The target was an ester cyclase from Pseudonocardiaceae.

Target sequence: MTGAQLVKHITEKVVNQGDLSIVYDLFASDYVAHKTGMSLPRGPEAFKMSVRQWRDAFPDYRVVIEDVFESGDLVTSRYVAEGTHLGALMGIPPSEKGFKITGTEVHRVADGKVAESWLADDIPRLLSDLGILAPVNTRPGQWT

Starting minibinder sequence: MSEEQKKLVRKTFDEYLEDVLENQEDELKEIKDDPDEVVKFLLHLASGALLFFASQYKVKEIDEINEEYPLFLEYAYEFFEEWRAR

Here is the predicted structure of the unmutated complex.
């Protein structure tokens, strides 16, 4: 299984279908995920729990890979993700609103497993789609 | 929002920020002069802190979240201004 095939397999079986039984076979025991500006828990168990929590909140959660590229031990995917907020999201009560976001991920594959990931999904847009709004007229321009 | 809730929001932000900086302060140093990247970082920081807050404390309605989220964003901007001045 190539790195690109591994990433597609994880996306379909784990993320889209909720098959958590294969997570330890597909992720390194010291797996780490990075997301700029956010703190993420480490390891395959934390990843498994994150998928469960997301699918509880969005039972129809689905990721469609638009492009996948492999170079050496790195796999890059670009995707669209969507779902409907029908369950509690980390304690946030369901809004019944849908979201649709784009994202990119880079994965480092070692010994046939995902060892490290860099995630660039649009969580602020997801929250906005669910009706969780930041003030739009505050200081973003003051940083220039 | 009660004074008690404001203290919880502040405490939550400070705890979440510490976790983020443990692994990402060097990344922040690399982007600090790129306004588009800084805005992205701070929006994600505020969003992450909000989700962490929601997971720690009972939230009854989306309107409650819309009271806390602006504070998390304000604290993220305050942090960055103080941090880059050091």
């Amino acid at each position: 299984m190539t790195g690109a095939q591994l990433v597609k397999h994880i996306t379909e079986k784990v993320v889209n279908q909720g098959d958590l039984s294969i997570v330890y076979d597909l992720f390194a025991s010291d797996y780490v995920a990075h997301k700029t500006g956010m703190s993420l828990p480490r390891g395959p168990e934390a990843f498994k729990m994150s998928v469960r929590q997301w699918r509880d909140a969005f039972p129809d959660y689905r990721v469609v890979i638009e492009d996948v590229f492999e170079s050496g031990d790195l796999v890059t995917s670009r995707y669209v993700a969507e779902g409907t907020h029908l369950g509690a999201l980390m304690g946030i009560p369901p809004s019944e609103k849908g979201f649709k976001i784009t994202g990119t991920e880079v994965h480092r594959v070692a010994d046939g497993k995902v060892a490290e990931s860099w995630l660039a999904d649009d969580i602020p847009r997801l929250l906005s789609d669910l009706g969780i709004l930041a003030p739009v007229n505050t200081r973003p321009g003051q940083w220039t | 929002m009660s004074e008690e809730q404001k203290k919880l929001v502040r405490k939550t932000f400070d705890e979440y920020l510490e976790d983020v900086l443990e692994n990402q302060e060097d990344e922040l140093k690399e982007i600090k002069d790129d306004p588009d990247e800084v805005v992205k970082f701070l929006l994600h920081l505020a969003s992450g802190a909000l989700l962490f807050f929601a997971s720690q404390y009972k939230v009854k309605e989306i309107d409650e979240i819309n009271e806390e989220y602006p504070l998390f964003l304000e604290y993220a901007y305050e942090f960055f201004e103080e941090w880059r001045a050091r």

All structures and binding outcomes described here were computed, and none was measured.

In trial 1, the V20->L, S55->W mutant was predicted to bind far less avidly than the reference (the best design so far, here the starting one). Binder V20 in helix 1 had rested against target G37, M38 and S39, and binder S55 in helix 2 against target M90, with a hydrogen bond between their backbones. The mutant could not be placed reliably. Either larger side chain may have crowded its site.

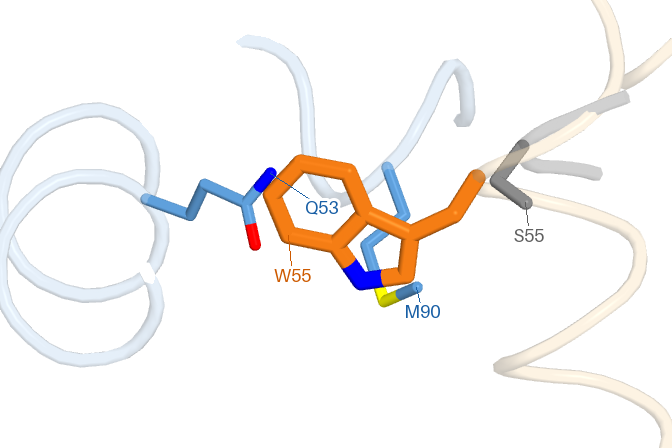
S55->W overlaid on the reference pose near target Q53 and M90, with the old side chain gray, the new one orange and target residues blue. Dashes in these pictures mark polar contacts in a single prediction; the text counts only contacts that most of the models share.

When trial 2 introduced I65->F and E74->I, modelled binding was greatly weakened. In helix 3, binder I65 had packed against target I92 and I132, while binder E74 had no lasting contact. No dependable pose emerged. An aromatic ring may fit this aliphatic patch poorly, though the mutations were not tested separately.

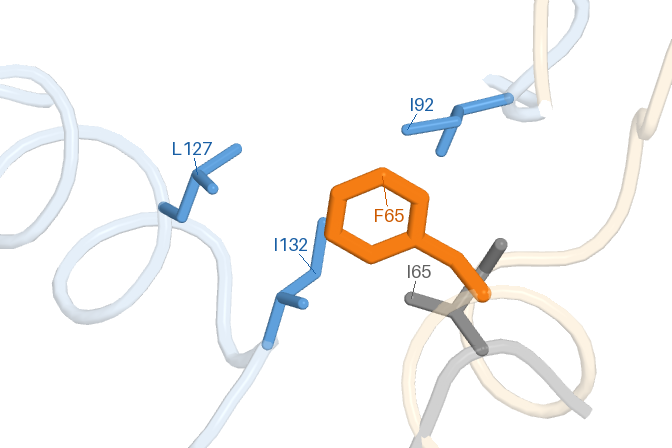
I65->F overlaid on the reference pose near target I92, L127 and I132.

The L42->F, E74->P, Y77->M variant of trial 3 was expected to show weaker binding than the reference. Of these binder positions, only Y77 had steadily engaged the target, at P140 and W143, and the new pose was uncertain. Losing that ring could have cost packing, and proline could have distorted helix 3.

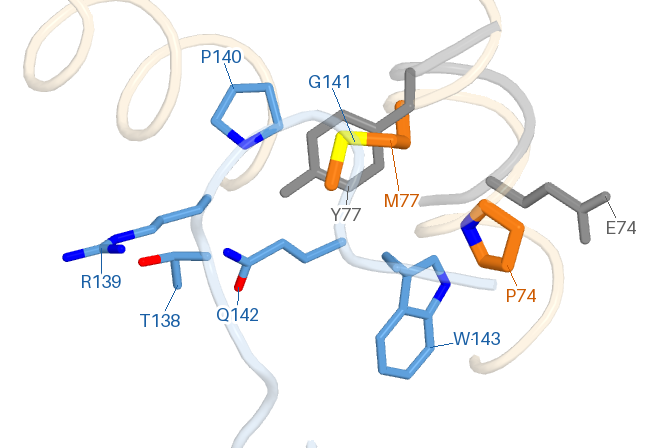
Y77->M and E74->P near the target loop from T138 to W143.

With K40->F and H44->Q in trial 4, what we saw was much tighter predicted binding. In helix 2, binder K40 had lacked a steady partner, whereas F40 lay against target T36, A120 and D122. Binder Q44 kept the histidine's hydrogen bond to the backbone of target D121 and added bonds to the backbones of T36 and I123. A flexible amide that both donates and accepts hydrogen bonds plausibly suits these loops, though the ring may share the credit. Binder E27 lost its hold on target T36, while binder L43 and S47 reached target P124 and I123, respectively. This variant became the reference.

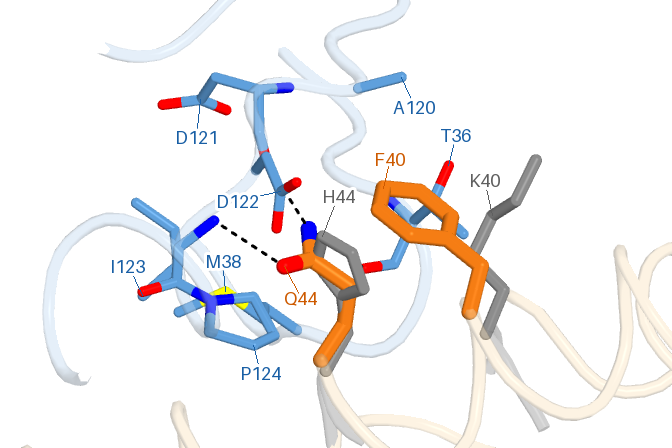
H44->Q and K40->F among target T36, M38 and A120 through P124.

In trial 5, the V20->E, I65->V mutant was predicted to bind less avidly than the reference. Binder E20 formed hydrogen bonds with target S39, but binder Y16 lost its contacts with target M38 and S39. The shorter binder V65 still reached target I132 but no longer I92. The new polar contacts apparently did not repay the lost packing.

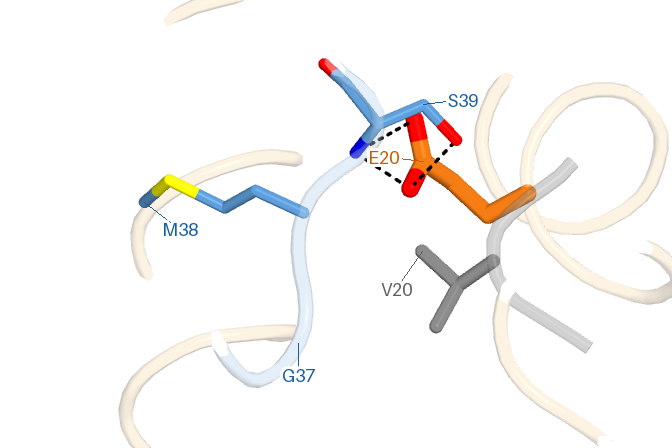
V20->E beside target G37, M38 and S39.

When trial 6 introduced V39->H and L43->S into helix 2, computed binding improved. Binder H39 only grazed target W143, against which valine had packed, and binder S43 met target P124 as leucine had. Binder N66 gained a hydrogen bond to the backbone of target G131, but the contacts at the mutated sites did not explain the improvement. Both mutations were carried forward.

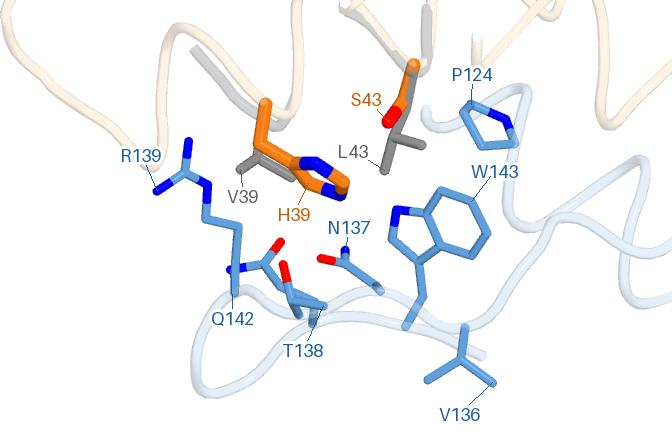
V39->H and L43->S near target P124, N137, T138 and W143.

The Q5->T, D19->L, S47->A variant of trial 7 was expected to bind on par with the reference. Binder position 5 still had no steady partner, and position 19 still only brushed target S39. Binder A47 added target P124 to the serine's contact with I123, without a net benefit in this combination. The reference was unchanged.

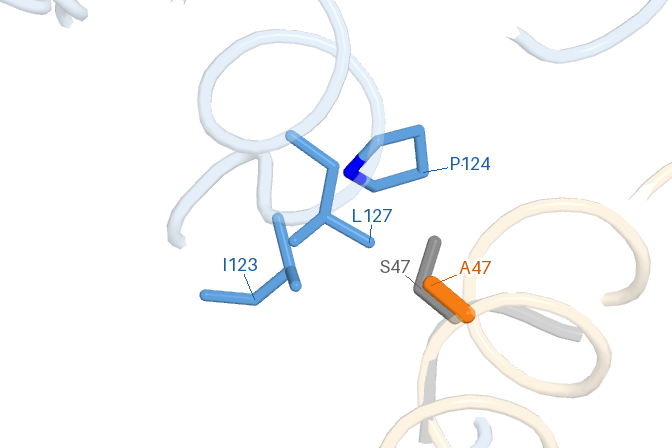
S47->A beside target I123, P124 and L127.

With D19->T, Q24->N and L45->Q in trial 8, the prediction was much looser binding. Binder Q24 had hydrogen-bonded to the backbone of target K35, G37 and M38, and the backbone of binder L45 to that of target G37, while binder D19 was peripheral. The variant had no trustworthy pose. Asparagine may be too short to reach the loop, and a polar residue at 45 may have unsettled the binder's fold.

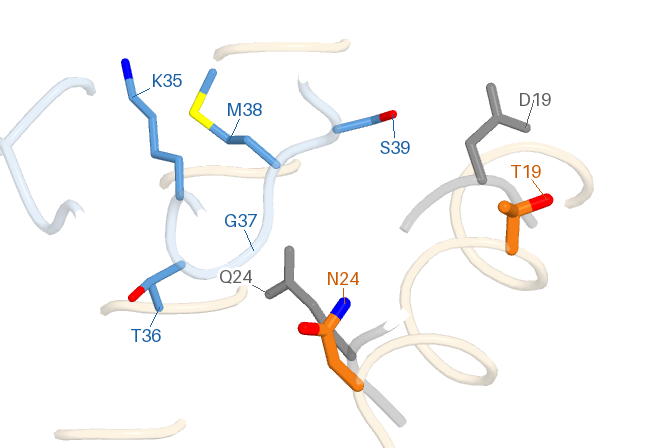
Q24->N and D19->T overlaid on the reference pose along target K35 through S39.

In trial 9, the S47->A, K60->T, N66->Q mutant was predicted to bind more avidly than the reference. Binder A47 again met target I123 and P124, a nonpolar surface that should suit a methyl group, and binder L51 traded target L89 for L127. Binder Q66 kept the hydrogen bond to the backbone of target G131, lost that to L133 and leaned on A134. Binder loop position 60 still only skimmed target P93. No mutation could be credited alone, and all three entered the reference.

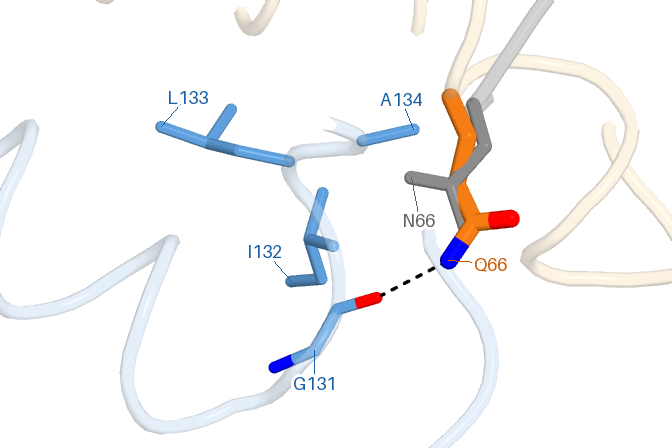
N66->Q beside target G131 through A134.

When trial 10 introduced A54->V, S55->M and R84->Y, modelled binding improved. Binder V54 stayed against target I92, perhaps covering it better than alanine had. Binder M55 gave up the serine's backbone hydrogen bond and most of its contact with target M90, and binder position 84 remained outside the interface. Elsewhere, binder H39 gained a hydrogen bond to the backbone of target N137 and packing against T138. The source of the improvement was unresolved, and all three mutations were kept.

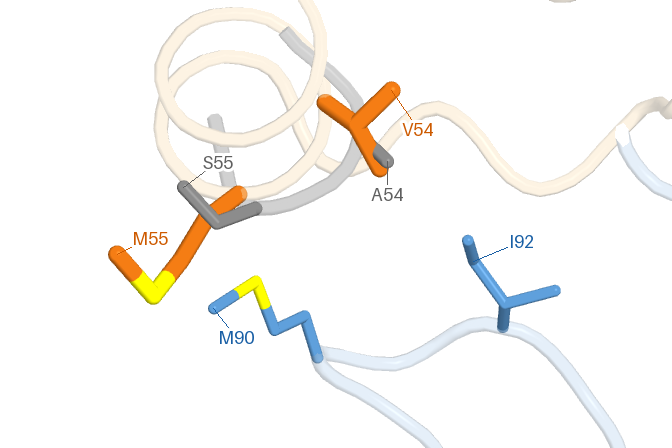
A54->V and S55->M near target M90 and I92.

The D19->L, D63->P, E68->I variant of trial 11 was expected to show weaker binding than the reference. Binder position 19 stayed at the fringe of target S39, and binder positions 63 and 68 had no steady contact before or after. Binder V20 lost target S39, while binder T60 gained target G91. Proline may have disturbed helix 3, but the contacts offered no clear cause.

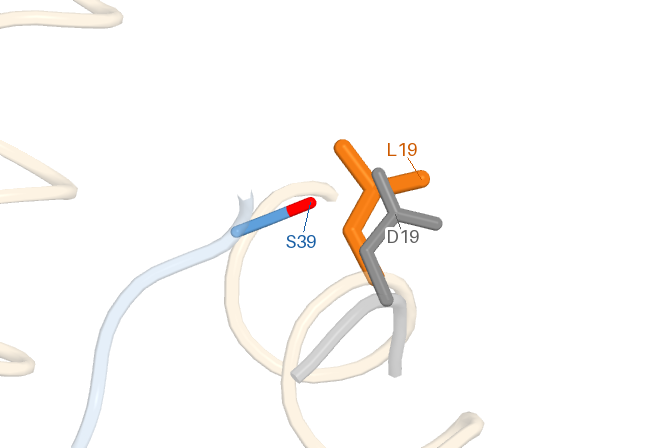
D19->L near target S39.

With D19->L and F52->I in trial 12, what we saw was far looser computed binding. Binder D19 had scarcely met target S39, and binder F52 in helix 2 had no regular target partner. The variant could not be positioned with confidence, and the old contacts did not account for so large a loss.

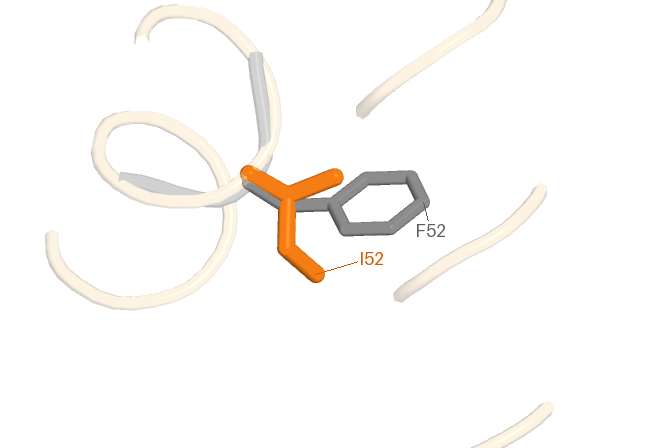
F52->I overlaid on the reference pose, with no target residue close enough to draw.

In trial 13, the D19->L, N23->D mutant was predicted to bind less avidly than the reference. Binder position 23 exchanged a faint contact with target R42 for a hydrogen bond to target H34, while binder position 19 remained marginal. Binder H39, however, let go of target N137 and T138, which may have outweighed the new bond.

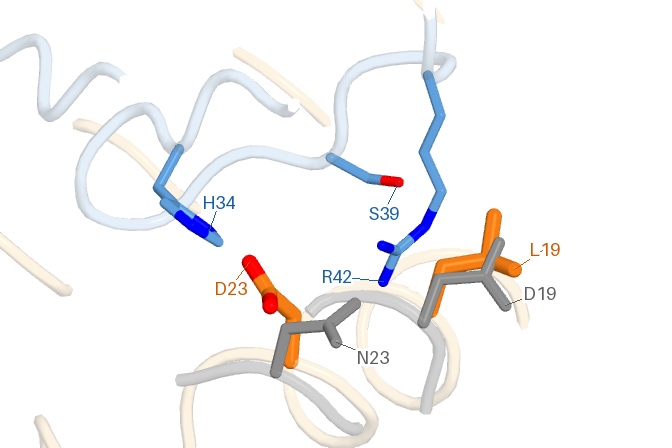
N23->D and D19->L near target H34, S39 and R42.

When trial 14 introduced F52->I and E64->K, predicted binding was left essentially unchanged. Neither binder position engaged the target steadily, before or after, and neither mutation was kept. The result suggested that F52->I alone did not explain trial 12.

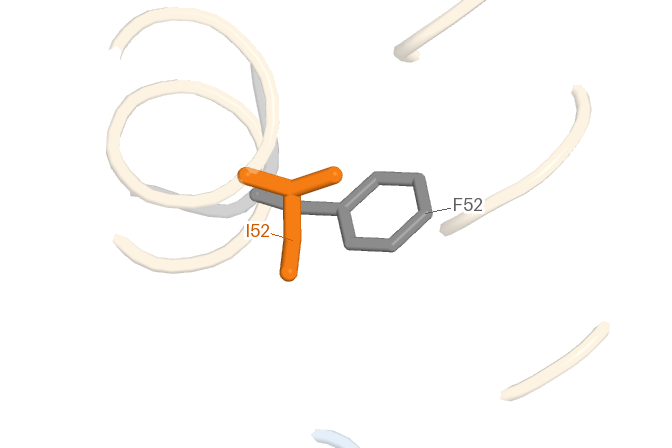
F52->I, with no target residue near enough to show.

The Y16->M, I65->Y variant of trial 15 was expected to show much weaker binding than the reference. Binder Y16 had covered target M38 and S39 and hydrogen-bonded to the S39 backbone, while binder I65 had sat against target I92 and I132. No reliable pose was found. Removing the ring and hydroxyl at 16, or forcing them onto the nonpolar patch at 65, could have been responsible.

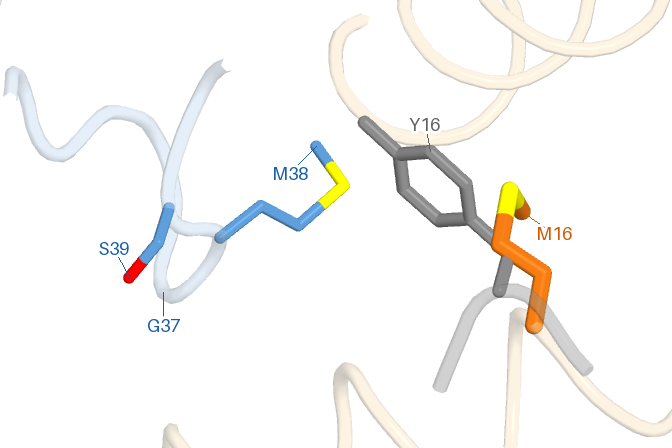
Y16->M beside target G37, M38 and S39.

With F52->I and E61->D in trial 16, modelled binding held steady. Neither binder position 52 nor loop position 61 had a lasting target contact in either form. Binder Q66 regained a contact with target A134, without evident benefit, and the reference stood.

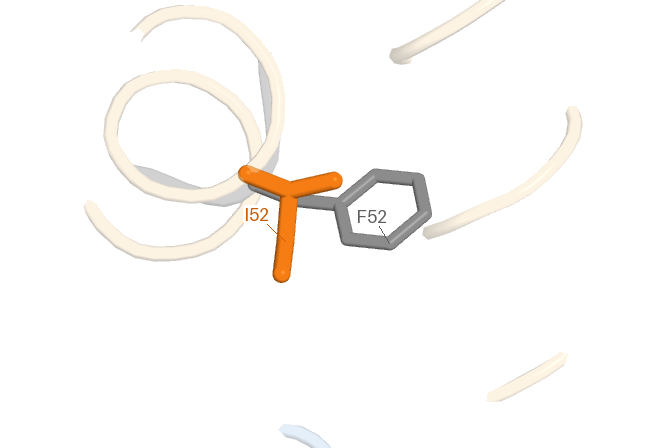
F52->I, with no target residue within drawing range.

The best design overall came from trial 10 and was predicted to bind far better than the start, with a confidently modelled interface. It carried V39->H, K40->F, L43->S, H44->Q, S47->A, A54->V, S55->M, K60->T, N66->Q and R84->Y.

Final sequence: MSEEQKKLVRKTFDEYLEDVLENQEDELKEIKDDPDEVHFFLSQLAAGALLFFVMQYKVTEIDEIQEEYPLFLEYAYEFFEEWYAR

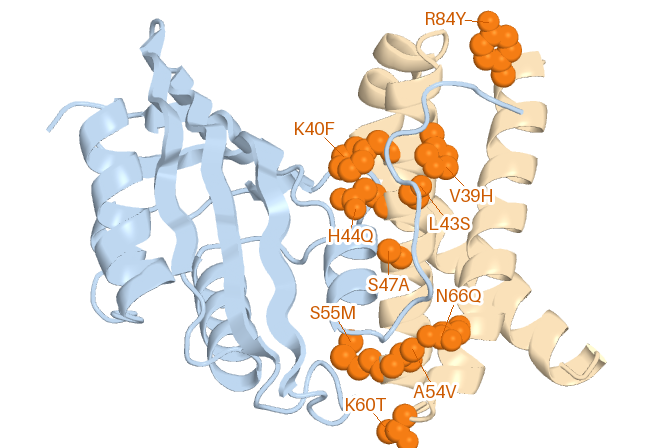
The final complex, with the target pale blue, the binder pale orange and side chains that differ from the start as orange spheres.

The predictions favored a binder that offered hydrogen bonds to the backbone of the target's loops and surrounded them with nonpolar packing. The largest gain came with binder F40 and Q44 together, a ring and a long amide bridging the target segments around T36 and D121. Binder Y16 and Q24 bonded to the target loop from K35 to S39, binder H39 to target N137, and binder Q66 to target G131.

For packing, the favored design placed binder V20 and F41 by target G37, a small A47 against target I123 and P124, and aromatic Y77 against target W143. Aliphatic binder residues L51, V54, I62 and I65 covered the target patch of M90, I92, L127 and I132.

The predictions disfavored variants that replaced binder Y16, V20, I65 or Y77, shortened Q24, made L45 polar, or put tryptophan at 55 or proline in helix 3. Each of those mutations came with others, so individual blame remained uncertain. New hydrogen bonds brought no predicted gain in trials 5 and 13, where the contacts of binder Y16 or H39 were lost.